# Designing a minibinder against thioredoxin-dependent peroxiredoxin

Target, thioredoxin-dependent peroxiredoxin: MSKNLEGNKCPKFKAECTNNLIYSNKDFEGKNLVIYFYPKDSTPGCTIEGQEFRDYYKQFKKFNTDILGVSRDSIKSHENFKSKQSFPFELLSDSNEKVCKAFDVMKLKSMYGREYMGIDRSTFLISNKGIIVKEWRSVKVKGHVSEVLEKVKSMS

Starting binder, 65 residues: QPTLEQWGYELLYEADGAKTRQEAYNIALDLLREAYGDIYSEAELERRARIVVAIADAIFEAIVQ

Backbone model:
Amino acid sequence: MSKNLEGNKCPKFKAECTNNLIYSNKDFEGKNLVIYFYPKDSTPGCTIEGQEFRDYYKQFKKFNTDILGVSRDSIKSHENFKSKQSFPFELLSDSNEKVCKAFDVMKLKSMYGREYMGIDRSTFLISNKGIIVKEWRSVKVKGHVSEVLEKVKSMS
Amino acid sequence: QPTLEQWGYELLYEADGAKTRQEAYNIALDLLREAYGDIYSEAELERRARIVVAIADAIFEAIVQ
């Protein structure tokens, strides 16, 4: 049936993030949360996506919205990525894929007829009541972050 | 500039479903043309695309092992 999570409670999560933090759902009570899933630190596409979230960060904050990036990379990789790109938001390390599986963003990919699992670039907007109000799956980076921001603005 | 390894990871995600190395190469070349078409000659872009494919192959083998 549908894998659409809109209208559901945000899946529970608790995991290590940059800046020596461990974030869970509780850390975002009373705030909107944009949680975005990307395949790999420091690749060109993931860098552009993060930079756009960074560049719009003040606007997200103006609308009571935090941003959290998620990939399967280590905390060490995340710290390097965050530092090099000056991200004002934290990156969650999902090396055990628990958060990715909870949001159903693991996708079977193939190359030369051989299969492997990877993250389907996805974004979820979670309201200050902990409800997923919009999901974007199979995201193409161009224009995406501004679209997410417009959705956030429409909630006010 | 992103490293060739970082382009290898990029290719791996963009070449999803590529059935042949030639398809992966064509995708890599298109990516590099978009990024560096005003900087490098076509011959240099082709040379870089071949290296990026080789790197993506190595990353892919590490993942599936």

The site has two parts. One is a target loop, Pro39 to Thr43, leading into a helix bearing Pro44, Gly45 and Thr47. The other spans target Lys107 to Arg121, mostly strands, with Tyr112 in a connecting loop. The binder's first helix reaches both parts, while its other two helices meet the second.

All structures and binding outcomes here are computed, not measured. Each variant is made from the best design so far, the incumbent, and compared with it.

## 1. Tyr9→Phe and Val53→Pro

Binder Tyr9, in helix 1, packs against target Lys40; Val53, in helix 3, grazes target Tyr112. Does this variant outperform the starting design?

Result: No, they are predicted to perform alike, so neither edit is kept. Phe9 touches target Lys40 and Thr43, and binder Tyr13 gains contacts, but binder Asp57 loses its hydrogen bond to target Tyr112. Gains and losses may cancel.

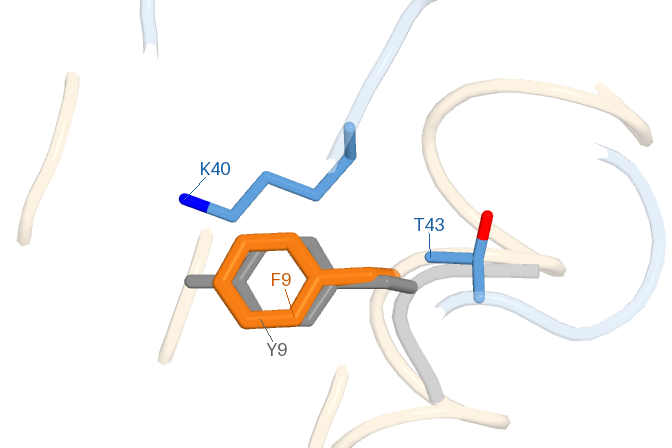
Tyr9→Phe beside target Lys40 and Thr43, with the old side chain gray, the new one orange and target residues blue. These views use one predicted model apiece and draw its polar contacts as dashes; the text counts only contacts that most of the models share.

## 2. Pro2→Phe

Binder Pro2, in the opening loop, rests on target Pro44. Is binding impaired by phenylalanine here?

Result: Not at all; predicted binding is enhanced, and this variant becomes the incumbent. Phe2 reaches target Thr47 as well as Pro44, and binder Gln6 gains a hydrogen bond to the backbone of target Ser42. The larger ring probably buries more surface.

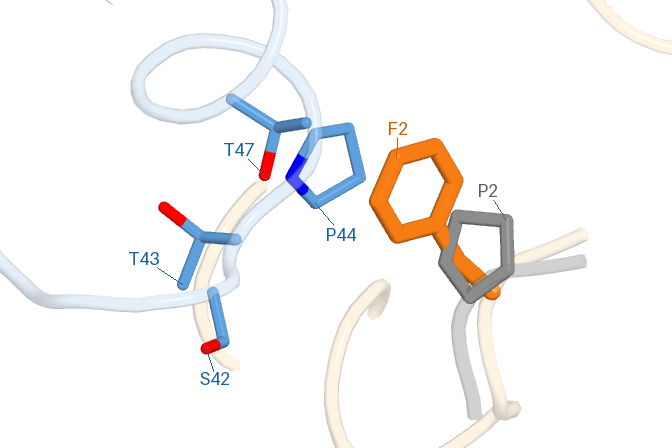
Pro2→Phe with target Ser42, Thr43, Pro44 and Thr47.

## 3. Tyr9→Phe and Asp16→Gly

Binder Tyr9 lies against target Lys40 and Thr43. Binder Asp16, in the loop after helix 1, pairs with target Lys107, packs against Lys109 and hydrogen-bonds to the Ser110 backbone. Is this variant predicted to be the better binder?

Result: No, it is predicted comparable, and the incumbent stays. Phe9 keeps both contacts, while Gly16 only brushes target Ser110. New interactions, including a salt bridge from binder Glu14 to target Arg121, may compensate.

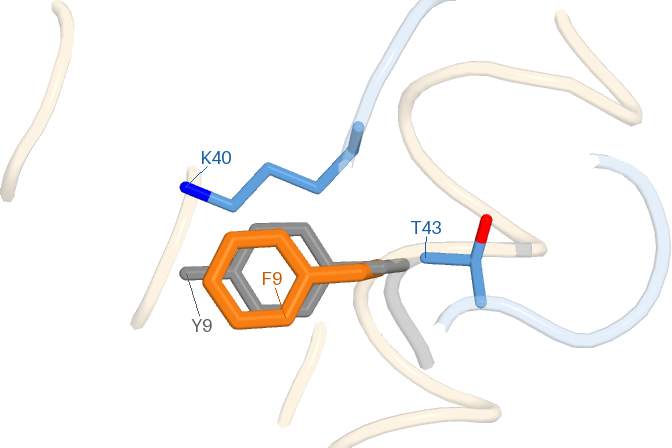
Tyr9→Phe with target Lys40 and Thr43.

## 4. Arg21→Met

Binder Arg21, in helix 2, leans on target Tyr112. Could methionine cost the binder some of its grip?

Result: No, the modelled grip stays as before, and Arg21 remains. Met21 also packs against Tyr112, although binder Asp57 loses its hydrogen bond there. The contact seems not to need a positive charge.

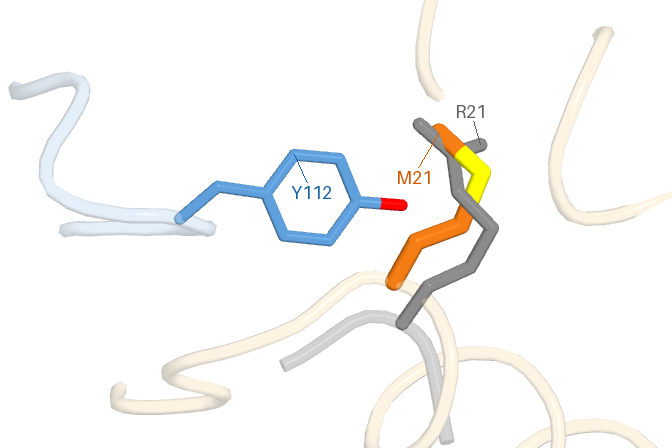
Arg21→Met beside target Tyr112.

## 5. Asp16→His

Binder Asp16 engages target Lys107, Lys109 and Ser110. What does histidine here do to binding?

Result: Nothing notable; predicted binding holds steady, and Asp16 stays. His16 keeps only the packing against Lys109. Again binder Glu14 pairs with target Arg121 and binder Tyr13 gains a backbone hydrogen bond to target Lys109, perhaps offsetting the losses.

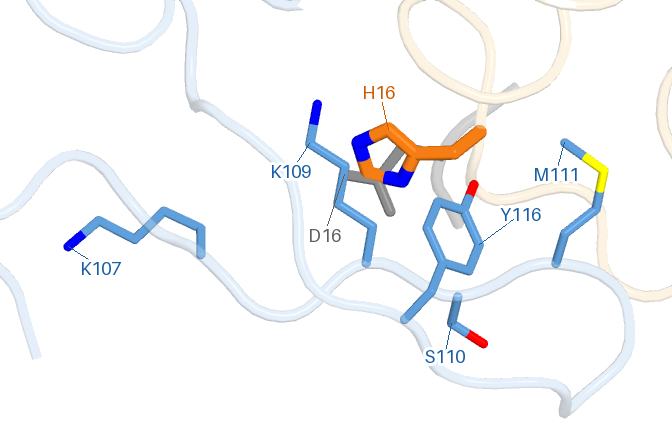
Asp16→His with target Lys107, Lys109, Ser110, Met111 and Tyr116.

## 6. Glu10→Leu and Thr20→Val

Binder Glu10, in helix 1, packs against target Pro44 and hydrogen-bonds to the Gly45 backbone. Binder Thr20, in a loop, skims target Tyr112. Does this variant outperform the incumbent?

Result: No, it is predicted to underperform badly, and is dropped. The model cannot place it reliably on the target. Leucine's side chain cannot hydrogen-bond, which makes it a suspect, but the two edits' effects cannot be separated.

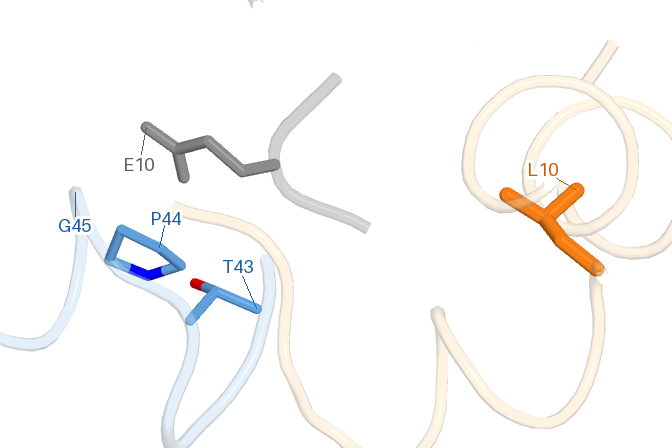
Glu10→Leu, laid onto the earlier design's pose, with target Thr43, Pro44 and Gly45.

## 7. Phe60→Val

Binder Phe60, in helix 3, covers target Arg114, Glu115 and Tyr116. Is binding impaired by valine here?

Result: Not at all; computed binding is enhanced, giving a new incumbent. Val60 keeps Arg114 and Tyr116 but leaves Glu115. The contacts alone do not explain the gain; a compact side chain may fit this strand more easily.

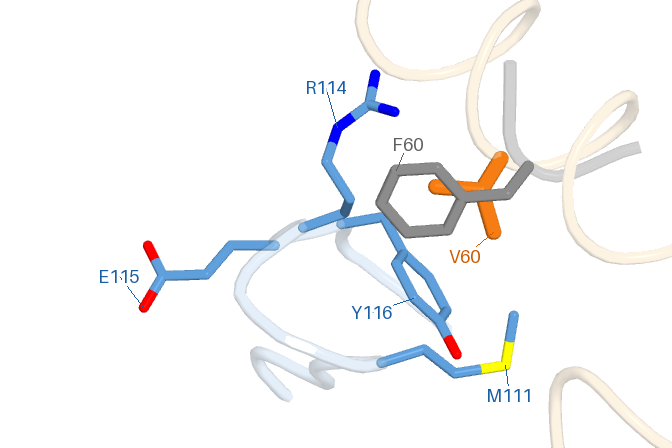
Phe60→Val with target Met111, Arg114, Glu115 and Tyr116.

## 8. Tyr9→Glu

Binder Tyr9 sits against target Lys40. Is the glutamate variant predicted to be the better binder?

Result: No, it is predicted comparable, and is set aside. Glu9 touches target Lys40 and Thr43 without forming a salt bridge, and binder Gln6 stops packing against target Ser42. A nearby opposite charge evidently guarantees no gain.

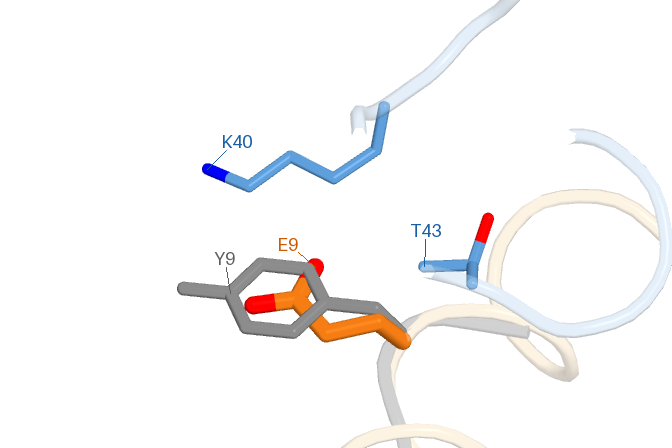
Tyr9→Glu with target Lys40 and Thr43.

## 9. Glu10→Asp

Binder Glu10 contacts target Pro44 and the Gly45 backbone. Could a shorter acid loosen the grip?

Result: No, the predicted grip is unchanged, and Glu10 remains. Asp10 preserves both the packing and the hydrogen bond. Either carboxylate probably suits the start of this target helix, where backbone NH groups need partners.

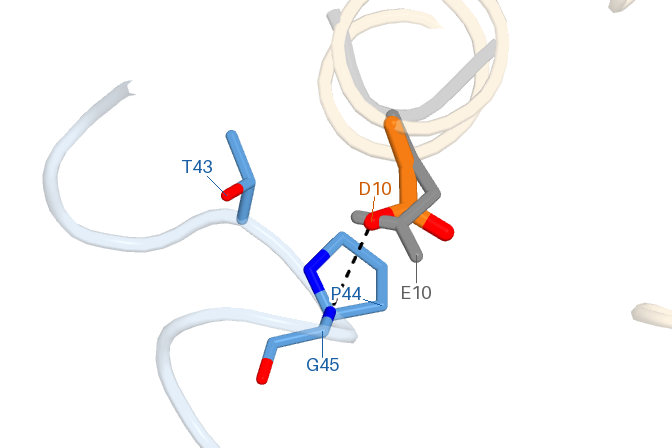
Glu10→Asp with target Thr43, Pro44 and Gly45.

## 10. Arg21→Gln

Binder Arg21 packs against target Tyr112. What does glutamine here do to binding?

Result: Nothing notable; modelled binding holds steady, so the incumbent stands. Gln21 keeps the contact, as methionine did, suggesting that a long, flexible side chain is enough.

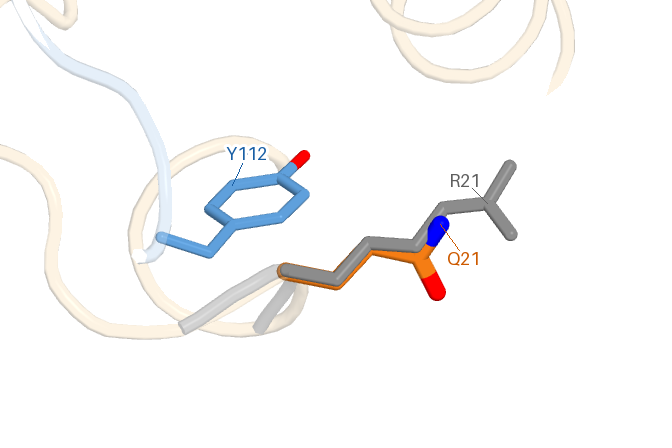
Arg21→Gln beside target Tyr112.

## 11. Glu10→Tyr

Binder Glu10 rests on target Pro44 and bonds to the Gly45 backbone. Does the tyrosine variant outperform the incumbent?

Result: No, it is predicted to underperform, and is discarded. Tyr10 packs against both residues but loses the hydrogen bond. Since aspartate kept that bond and held steady, packing seems a poor substitute for it.

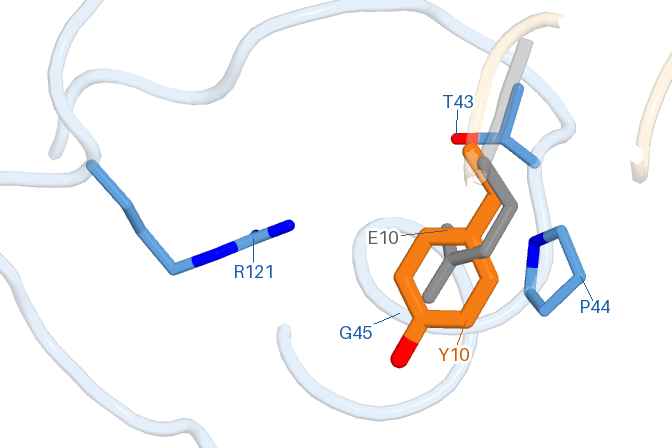
Glu10→Tyr with target Thr43, Pro44, Gly45 and Arg121.

## 12. Glu61→Ile

Binder Glu61, in helix 3, makes only slight contact with target Arg114 in the incumbent. Is binding impaired by isoleucine?

Result: No, predicted binding is preserved, and Glu61 stays. Ile61 packs against Arg114, so this position apparently needs no negative charge.

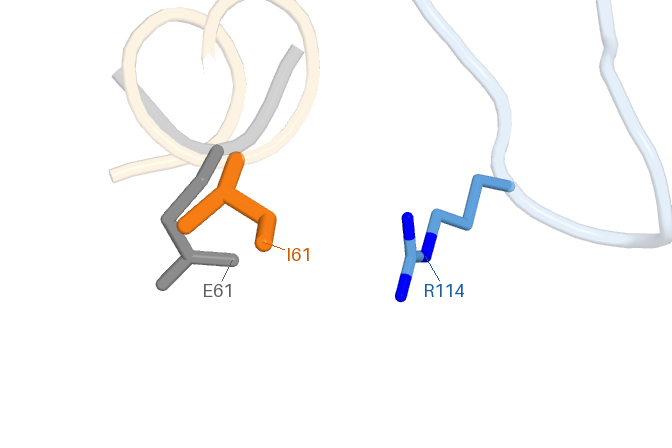
Glu61→Ile beside target Arg114.

## 13. Phe2→Val

Binder Phe2 spreads across target Thr43, Pro44 and Thr47. Is the valine variant predicted to be the better binder?

Result: No, it is predicted worse, and Phe2 is retained. Val2 reaches only Pro44, just as proline did. Being hydrophobic seems insufficient here without the size to span the patch.

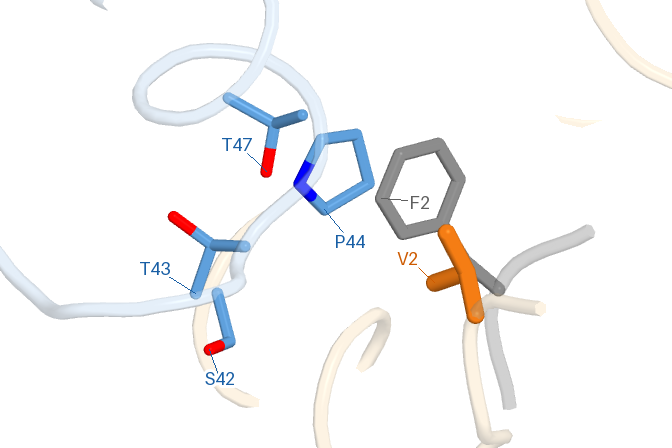
Phe2→Val with target Ser42, Thr43, Pro44 and Thr47.

## 14. Lys19→Gly

Binder Lys19, in the loop before helix 2, just brushes target Tyr112. Could glycine cost the binder some grip?

Result: No, the computed grip stays as before, as does the incumbent. Gly19 is equally marginal to Tyr112, so the lysine side chain probably contributes little.

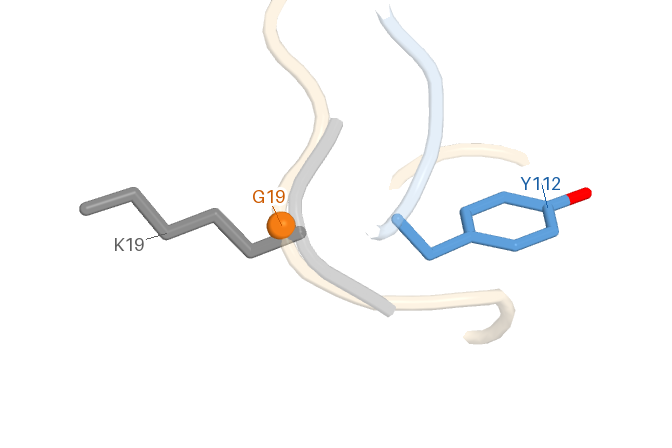
Lys19→Gly near target Tyr112.

## 15. Trp7→Ile

Binder Trp7, in helix 1, lies against target Pro44. What does isoleucine here do to binding?

Result: Nothing notable; predicted binding holds steady, and Trp7 remains. Ile7 has no lasting target contact, and binder Gln6 loses its hydrogen bond to target Ser42. Binder Tyr13 gains contacts with target Lys109, Tyr116 and Gly118, which may compensate.

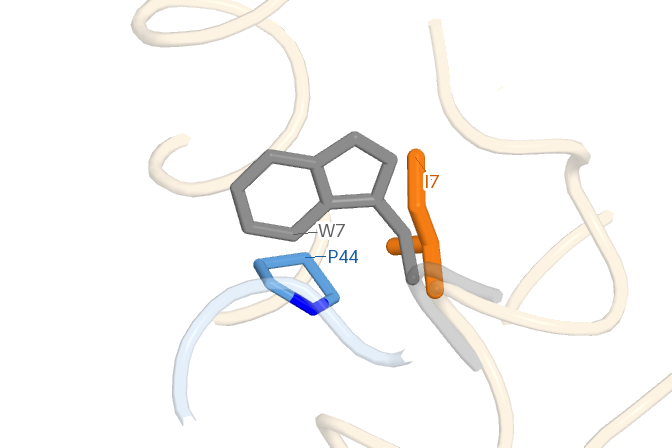
Trp7→Ile near target Pro44.

## 16. Phe2→Pro and Tyr9→Arg

Binder Phe2 covers target Thr43, Pro44 and Thr47, while binder Tyr9 meets target Lys40. Does this variant outperform the incumbent?

Result: No, it is predicted to fall far short, and both edits are dropped. Pro2 touches only Pro44, and Arg9 brings a positive charge close to Lys40. Proline was already the poorer choice in variant 2; repulsion may add to the loss, though arginine is never tested alone.

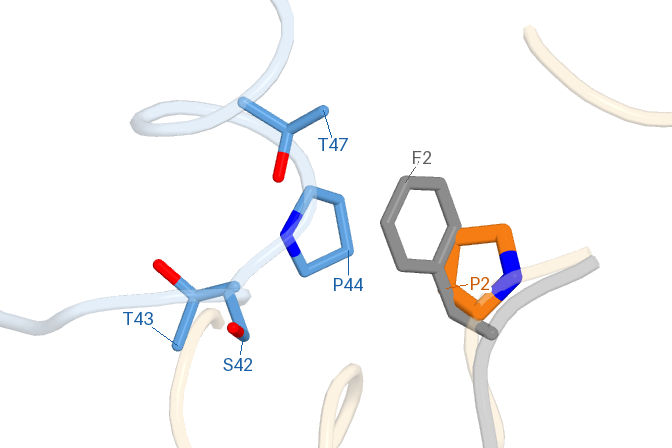
Phe2→Pro with target Ser42, Thr43, Pro44 and Thr47.

## 17. Lys19→Trp

Binder Lys19 has only glancing contact with target Tyr112. Is binding impaired by tryptophan here?

Result: Yes, predicted binding is severely impaired, and Lys19 stays. No dependable bound arrangement emerges, so contacts cannot explain the loss. Since glycine was tolerated, the bulky ring may crowd the interface or disturb the binder's loop.

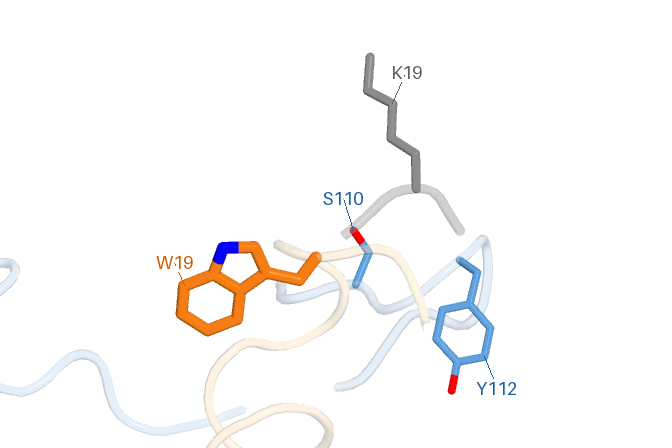
Lys19→Trp, laid onto the earlier design's pose, with target Ser110 and Tyr112.

## 18. Tyr13→Asp and Ala15→Gly

In binder helix 1, Tyr13 packs against target Pro39 and Lys40, and Ala15 against target Met111. Is this variant predicted to be the better binder?

Result: Yes, it is predicted better, and becomes the incumbent. Asp13 keeps Pro39 and forms salt bridges with target Lys109 and Arg121, while Gly15 only grazes target Ser110 and Met111. Charge pairing is a plausible cause, but neither edit is tested alone.

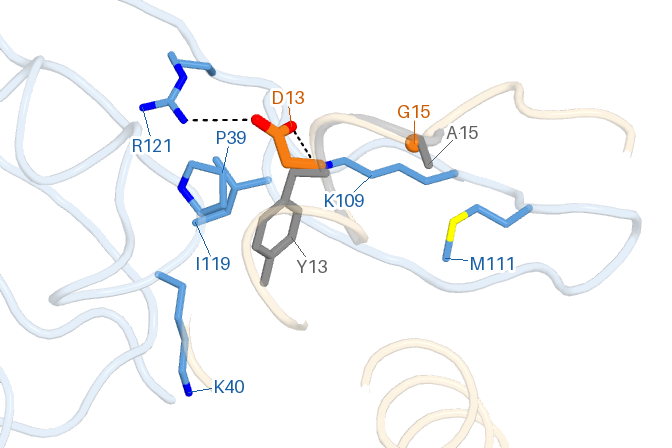
Tyr13→Asp and Ala15→Gly with target Pro39, Lys40, Lys109, Met111, Ile119 and Arg121.

## What this target wants

Variant 18 is the best overall, carrying Pro2→Phe, Phe60→Val, Tyr13→Asp and Ala15→Gly. It is predicted to bind far better than the starting design, with a confidently modelled interface.

Final binder: QFTLEQWGYELLDEGDGAKTRQEAYNIALDLLREAYGDIYSEAELERRARIVVAIADAIVEAIVQ

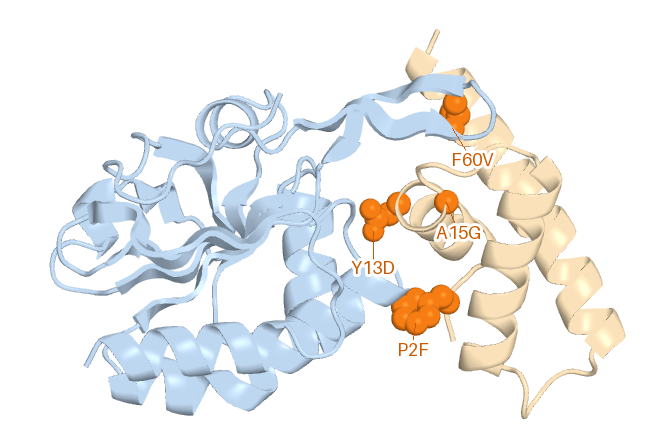
The final complex, target pale blue and binder pale orange, with side chains that differ from the start as orange spheres.

The predictions favor a large aromatic at binder position 2, spanning target Pro44 and Thr47, and an acid at position 10, hydrogen-bonding to the target Gly45 backbone. They prefer compact valine to phenylalanine at 60, against target Arg114 and Tyr116. They also favor aspartate at 13, pairing with target Lys109 and Arg121, in company with glycine at 15.

Backbone hydrogen bonds from binder Leu12, Gly17 and Ala18 to target Tyr116, Ser110 and Tyr112 appear in both the starting and final designs, though those binder positions are never edited. Binder positions 7, 16, 21 and 61 tolerate the replacements tried, and 9 accepts phenylalanine or glutamate.

The predictions argue against small side chains at binder position 2, losing the hydrogen bond at 10, tryptophan at 19 and, more tentatively, a positive charge at 9 beside target Lys40.